The binder covers a broad patch of leucyl/phenylalanyl-tRNA–protein transferase from Deinococcus radiodurans. Strands and helices supply a cluster of hydrophobic side chains, while loops add prolines, asparagines and charges of both signs.

Target sequence: MLAHMPAARTFLQHPDPLTREIAEGYAGGSFLMDNGDGLRWYGVPGRALVPLTEDAGLHVARRMRRELKHFRPSVDLAFDEVIAGCRGHLPGSPERDGEWISDELVEIYQHLHTTGLAHSFEVWQGDELAGGVLGLALGGAFIAESKFHRLTNGSKAALIHLAEHLDRQGFALLDAQIQNPHLATLGVYEVTDKEYRRLLRRALALDVEL

The starting design is an antibody Fv: VH: QVQLQESGPGLVKPSQTLSLTCSFSGFSLSTEGVGVGWIRQPSGKGLEWLAYIYWDDDKSYNPSLKSRLTISKDTSKNQVSLKITSVTAADTAVYFCARDLEYDFRGWYEFDYWGQGTLVTVSS VL: DIQMTQSTSSLSASVGDRVTITCRASQGISNYLSWYQQKPGKAVKLLIYKASKLQSGVPSRFSGSGSGTDYTLTISSLQQEDFATYFCQQYYKYPWTFGQGTKLEIK

In silico complex, binder last:
Amino acid sequence: MLAHMPAARTFLQHPDPLTREIAEGYAGGSFLMDNGDGLRWYGVPGRALVPLTEDAGLHVARRMRRELKHFRPSVDLAFDEVIAGCRGHLPGSPERDGEWISDELVEIYQHLHTTGLAHSFEVWQGDELAGGVLGLALGGAFIAESKFHRLTNGSKAALIHLAEHLDRQGFALLDAQIQNPHLATLGVYEVTDKEYRRLLRRALALDVEL
Amino acid sequence: QVQLQESGPGLVKPSQTLSLTCSFSGFSLSTEGVGVGWIRQPSGKGLEWLAYIYWDDDKSYNPSLKSRLTISKDTSKNQVSLKITSVTAADTAVYFCARDLEYDFRGWYEFDYWGQGTLVTVSS
Amino acid sequence: DIQMTQSTSSLSASVGDRVTITCRASQGISNYLSWYQQKPGKAVKLLIYKASKLQSGVPSRFSGSGSGTDYTLTISSLQQEDFATYFCQQYYKYPWTFGQGTKLEIK
């Protein structure tokens, strides 16, 4: 209908009811989890954001910068494998429970992939899937849902390559939801829920693609 | 099979530097997502985390103690060390090391394996 | 910093009793809470993570519940080996912090 429409409005007005519902929840600053009592919408008082560049605060040690050259990034080449990795189900990966990604949430992610909201970001060494990030792209915001590795530094490389890719594509926001001590060493910082929603609204107005 | 063991000096005089070592087996700090942290417990009191070190040599310190703490690792020896400078009686505690695993943004264990602890007494 | 409060410092109970230990956070922690068991001279044991998930090897008589700021560890039928001190810990917001502990004693 409209010749120019931000990518976020594509999903907020999507003909598929599930895609609209999920997009609205994330656009409102919530995220989905299954903490053992079914799928629920969650919010946090402090939202963790990944700086997209070293100038913005992303810390990439010199050794890690050299290691990144051995990881080739891609988008949407191995979506099902990335989900399996994030659940600890991928052969060759360290076992993990994938505690919050239930079977029902997997079906939701697979559906959202067919409608273009959910994506995988991969890193490779040769033909080996070394790691990846599962997330949602909503306007100029990327909500990083989960990550995994198969090869050492694969998940860290995937996150750093993703940040740089998003910067090149004109994204404004890389959302990691919940801070932890390791993410803090990479320059990940918290903002209040109020500030997060303000930043998110600005990011959702951008017309960019992953 | 995962095991951690603390060792330390037992007795330290005020104003000196306390040095602790965590020796572990059944895992490696070369494995992505793996970290080792230090936690202490003063007599009759709660637990206080001190510092972490991760496989990529990234370090985190409790902000209230950061100026006095140094954490380091020797991956080939499966050891993590903690130094606390300028100790006082308030640093008298049982010191534990423990493993931390970081899987993703929402789904990792907190300290899934701990050592038995080592008592350090700061006394003149 | 998020403060974790275990308002009860000790409890007395008998073998076979149902025991409930509570923990309160100074702000919401979205179920990012662990429960630990501490016995003198023994390594601390992780019992429950993510508020309600049972760690491998932990008996099914242990369970966790709660949300927001209020969390509970329940032992459904107390055994002799369960007399220990129990700590909660939040891992939602850096720095991670612990409750003061609740000592469970034989009545």

All structures and changes in binding described here are predictions, and none has been measured. Numbering is sequential along each chain. Binder residues are marked VH or VL, and unmarked residues belong to the target.

## VH 102, VL 53 and VL 93

What happens when VH E102Y + VL K53T + VL K93N removes three charges? Predicted affinity is lower, and the starting design remains the running best. VH Tyr102 lies against Asn180, His182 and Leu183, but gives up the glutamate's salt bridge to Lys147. VL Asn93 loses the bridge to Glu190, and VL Thr53 only grazes Asn35. The new packing seems not to repay these losses.

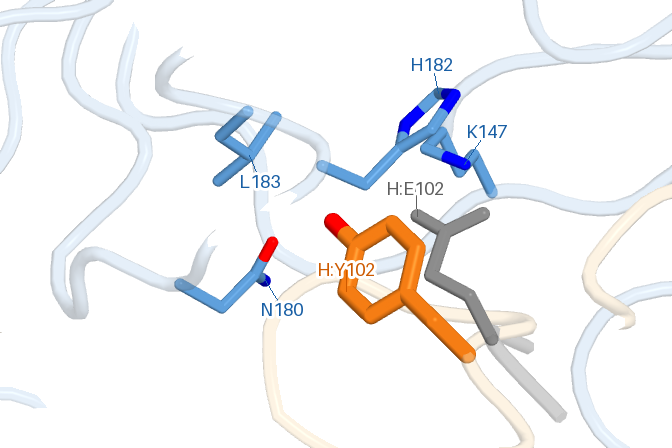
VH E102Y, with the old side chain gray, the new one orange, and target Lys147, Asn180, His182 and Leu183 blue. Each close-up shows one of several predicted models, with close polar atoms joined by dashes; the description keeps to bonds found in a majority of the models.

## VH 109, VL 50 and VL 53

How does VH Y109R + VL K50A + VL K53T fare? Predicted binding is probably reduced, so the candidate is dropped. The arginine forms a salt bridge with Asp97, which the tyrosine hardly reaches. However, both shortened VL side chains let go of Asn35, including a hydrogen bond from VL Lys50, and that may outweigh the new charge pair.

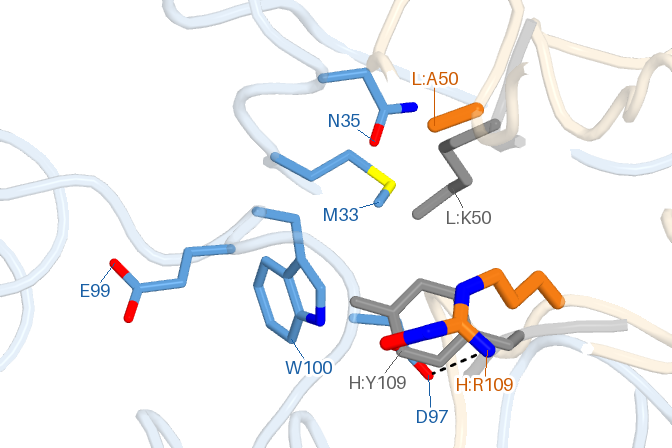
VH Y109R + VL K50A with target Met33, Asn35, Asp97, Glu99 and Trp100.

## Tyrosine at VH 110

Does VH E110Y make a difference? It is expected to help, and becomes the running best. The glutamate has no lasting target contact and the tyrosine merely brushes Asp97, so direct contacts explain little. The effect may be indirect: in the same CDR-H3 loop, VH Tyr103 gains packing against Pro94 and His149, and VH Asp104 gains a hydrogen bond to the Lys147 backbone.

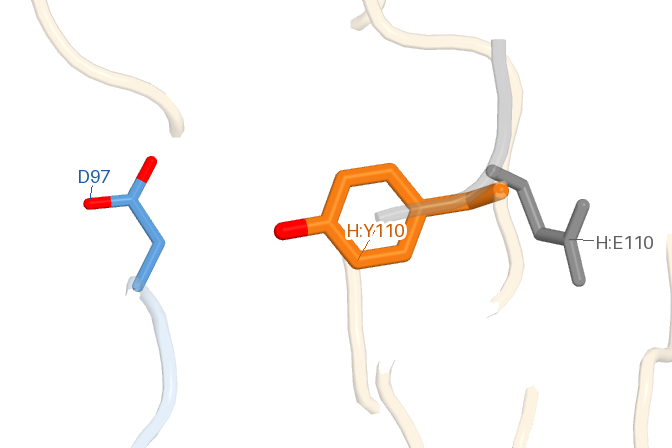
VH E110Y with target Asp97.

## Lysine at VH 110

What about a positive charge, VH Y110K? Predicted affinity probably decreases, and the tyrosine stays. Lysine could in principle pair with Asp97, but its contact is as marginal as the tyrosine's. Meanwhile, VH Tyr103 loses its packing against His149.

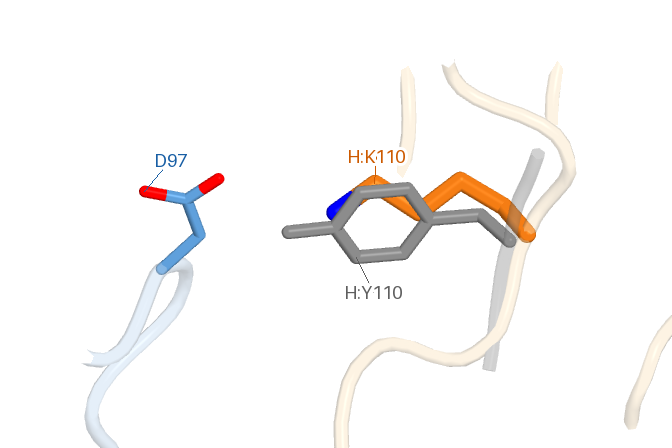
VH Y110K with target Asp97.

## VH 60, 109 and 110

What comes of VH S60R + Y109P + Y110E? Predicted binding is essentially unchanged, and the running best stands. Where serine only skims Pro181, VH Arg60 stretches across Pro181, Ala184 and Thr185. VH Pro109 loses the tyrosine's contact with Asn180, and VH Glu110 scarcely meets the target. Gains and losses may cancel.

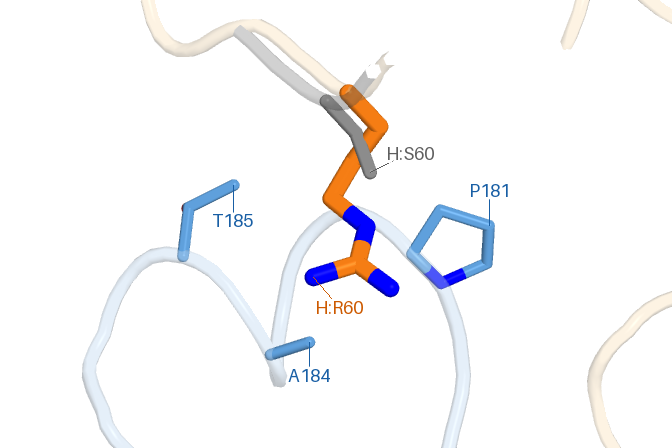
VH S60R with target Pro181, Ala184 and Thr185.

## Proline at VH 109

And VH Y109P alone? It is expected to hurt and is not kept. The Asn180 contact disappears again, and proline's restricted backbone may also suit the loop poorly. This suggests that the previous candidate's other edits compensate, plausibly through the added packing of VH Arg60.

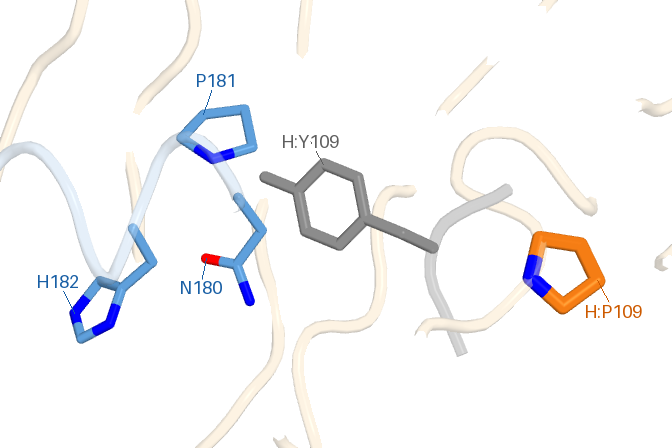
VH Y109P with target Asn180, Pro181 and His182.

## Tyrosine at VL 96

Does the smaller aromatic in VL W96Y matter? Predicted affinity stays about level, so the running best keeps its tryptophan. That residue rests against Asn180 and Pro181, whereas tyrosine holds only Pro181. The smaller ring appears sufficient here.

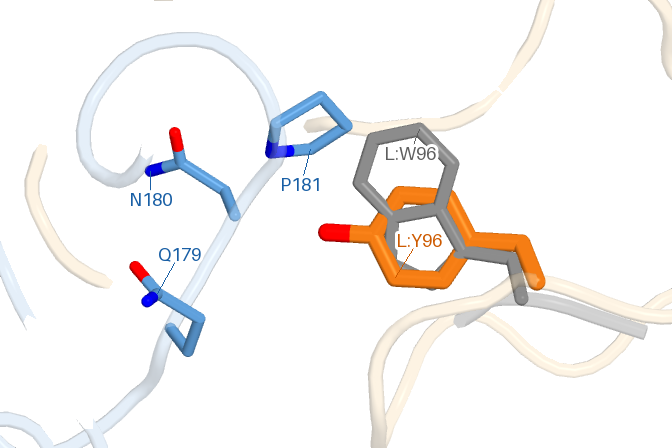
VL W96Y with target Gln179, Asn180 and Pro181.

## VH 58, VH 110 and VL 96

What if that edit comes as part of VH D58E + VH Y110D + VL W96Y? Predicted affinity is much higher, and all three edits enter the running best.

Longer by one methylene, VH Glu58 keeps the Lys156 salt bridge and Thr185 packing while trading a hydrogen bond with Thr185 for one with His59. VL Tyr96 now contacts both Asn180 and Pro181 and hydrogen-bonds to the Gln179 backbone. VH Asp110 has no stable target contact, but its neighbor VH Tyr109 shifts from Asn180 to a hydrogen bond with Asp97. No edit can take sole credit, and since VL W96Y is neutral alone, any benefit from it seems to depend on its companions.

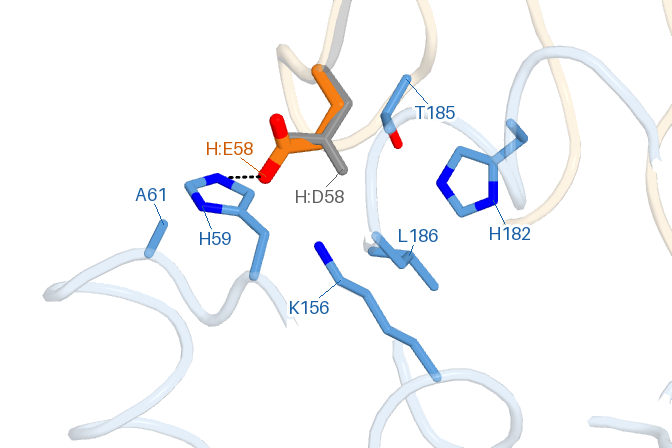
VH D58E with target residues including His59, Lys156 and Thr185.

## Glutamates at VH 56 and 110

What does lengthening two aspartates, VH D56E + D110E, do? Predicted binding is slightly reduced, and the candidate is set aside. VH Glu56 preserves the Lys156 salt bridge and His182 hydrogen bond and adds packing against Lys156, while VH Glu110 just reaches Pro181. The small cost may arise elsewhere, as VL Lys93 loses its bridge to Glu190.

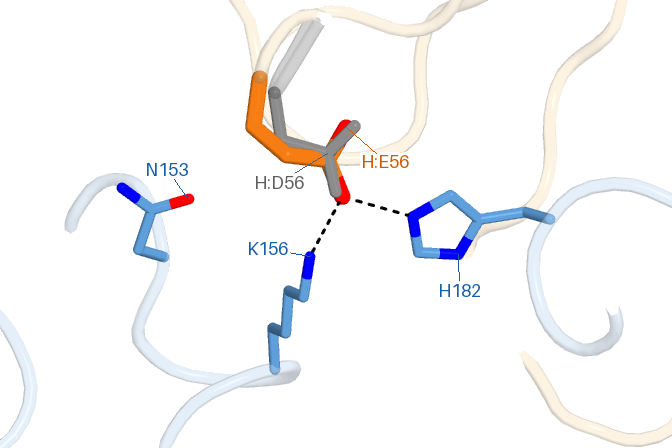
VH D56E with target Asn153, Lys156 and His182.

## VH 102, VH 109 and VL 53

How does VH E102N + VH Y109R + VL K53N compare? Predicted affinity decreases, leaving the running best in place. VH Asn102 keeps a hydrogen bond to Asn180 but loses the glutamate's packing there and against His182. VL Asn53 releases Asn35. VH Arg109 again makes a salt bridge to Asp97, but both candidates carrying it also lose Asn35 contacts, so its own value is unclear.

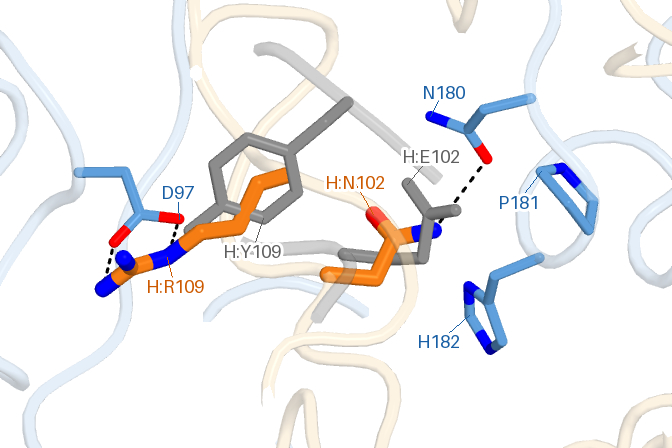
VH E102N + Y109R with target Asp97, Asn180, Pro181 and His182.

## Arginine at VL 50

Does VL K50R, one positive residue for another, shift anything? Predicted binding is about the same, and lysine is retained. Either side chain hydrogen-bonds to Asn35, which suggests that both long donors can do this job.

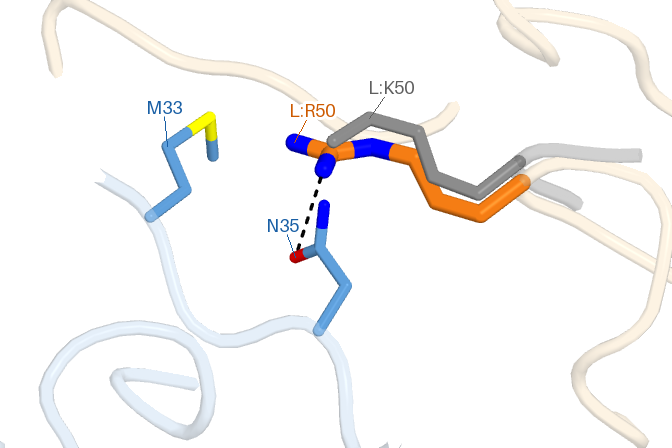
VL K50R with target Met33 and Asn35.

## VH 56 and VL 94

What follows from VH D56E + VL Y94W? Predicted binding is improved, making this the running best. VH Glu56 again adds packing against Lys156 to its polar contacts. VL Trp94 keeps the tyrosine's contacts with Gln179 and Pro181 and its backbone hydrogen bond to Glu190, but loses Ala184. The broader ring may cover this surface better, though the contacts do not establish that and neither edit is tested alone.

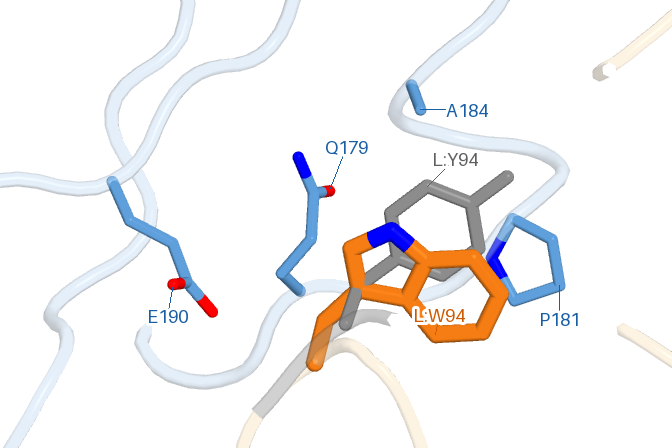
VL Y94W with target Gln179, Pro181, Ala184 and Glu190.

## VL 30 and 55

Where does VL S30Y + Q55H lead? Predicted affinity is slightly lower, so neither edit is carried forward. VL Tyr30 meets Tyr42, as serine already does, and VL His55 loses a faint contact with Asp97. The dip may reflect hydrogen bonds lost elsewhere, between VH Asp104 and Trp100 and between VH Arg106 and Gln177.

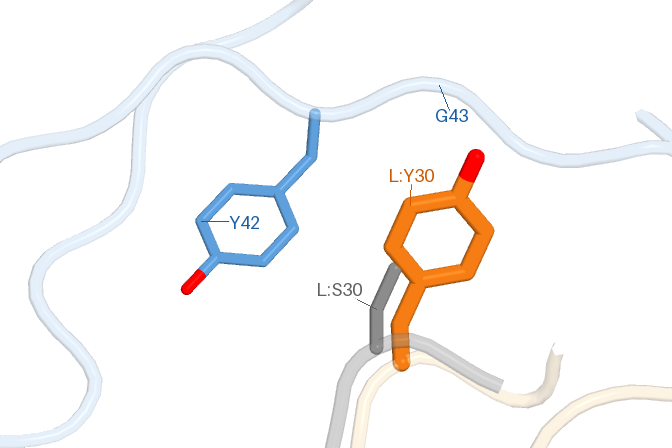
VL S30Y with target Tyr42 and Gly43.

## Asparagines at VH 55 and VL 94

What is the effect of VH W55N + VL W94N? Predicted affinity decreases sharply, and both tryptophans stay. VH Asn55 hydrogen-bonds to Asn153 and Lys156 but lacks the ring's packing against His182. VL Asn94 loses hold of Gln179, Pro181 and Glu190. VH Glu56 also loses its Lys156 salt bridge and His182 hydrogen bond, so removing the rings appears to disturb neighboring contacts too.

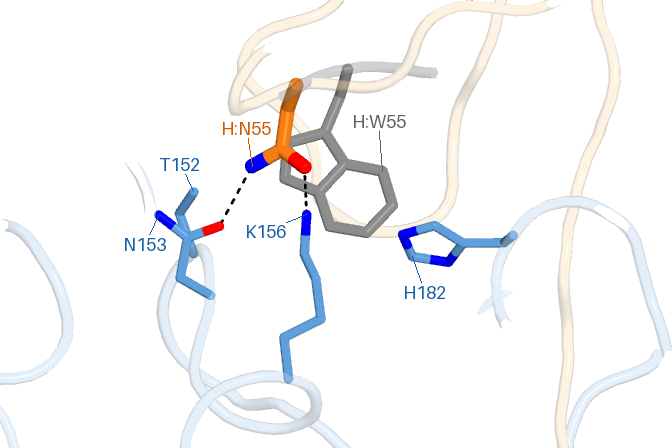
VH W55N with target Thr152, Asn153, Lys156 and His182.

## What the predictions favor

The best design overall carries VH D56E + D58E + E110D and VL Y94W + W96Y. Its predicted affinity is much higher than the starting design's, and its interface is modelled with confidence.

Its sequence: VH: QVQLQESGPGLVKPSQTLSLTCSFSGFSLSTEGVGVGWIRQPSGKGLEWLAYIYWEDEKSYNPSLKSRLTISKDTSKNQVSLKITSVTAADTAVYFCARDLEYDFRGWYDFDYWGQGTLVTVSS VL: DIQMTQSTSSLSASVGDRVTITCRASQGISNYLSWYQQKPGKAVKLLIYKASKLQSGVPSRFSGSGSGTDYTLTISSLQQEDFATYFCQQYYKWPYTFGQGTKLEIK

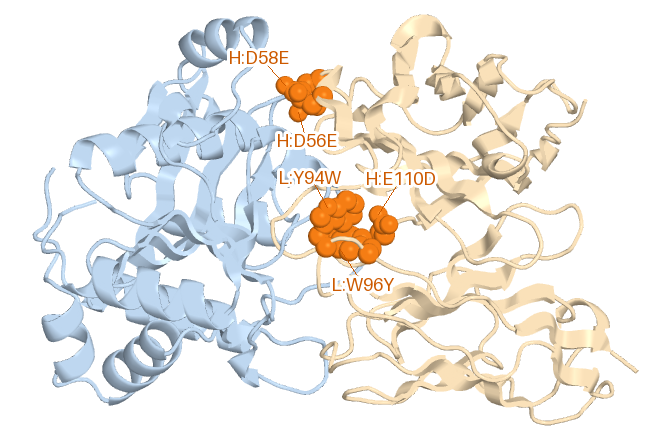
The whole final complex, with the target pale blue, the binder pale orange and side chains that differ from the start as orange spheres.

In the models, CDR-H3 anchors the interface. VH Phe105 sits among Val133, Ala144, Leu159, Ala176 and Leu183, flanked by VH Asp104 pairing with Arg96 and VH Arg106 pairing with Glu145. In CDR-H1, VH Glu32 hydrogen-bonds to the backbone from Asn153 to Lys156. These positions are never edited, so their importance is inferred from contacts alone.

Around them, the predictions favor acids facing Lys156, with glutamates at VH 56 and 58 in the best combination. The stretch from Gln179 to His182 suits aromatics, namely tryptophan at VH 55 and VL 94 and tyrosine at VL 96, alongside glutamate at VH 102. Asn35 suits long, positive hydrogen-bond donors at VL 50 and 53, Glu190 a lysine at VL 93, and Asp97 a tyrosine at VH 109. VH 110 seems to act indirectly and is best judged together with other edits.

The predictions discourage proline at VH 109, combinations that shorten the VL lysines, and above all replacing the rings at VH 55 and VL 94 together with small polar side chains.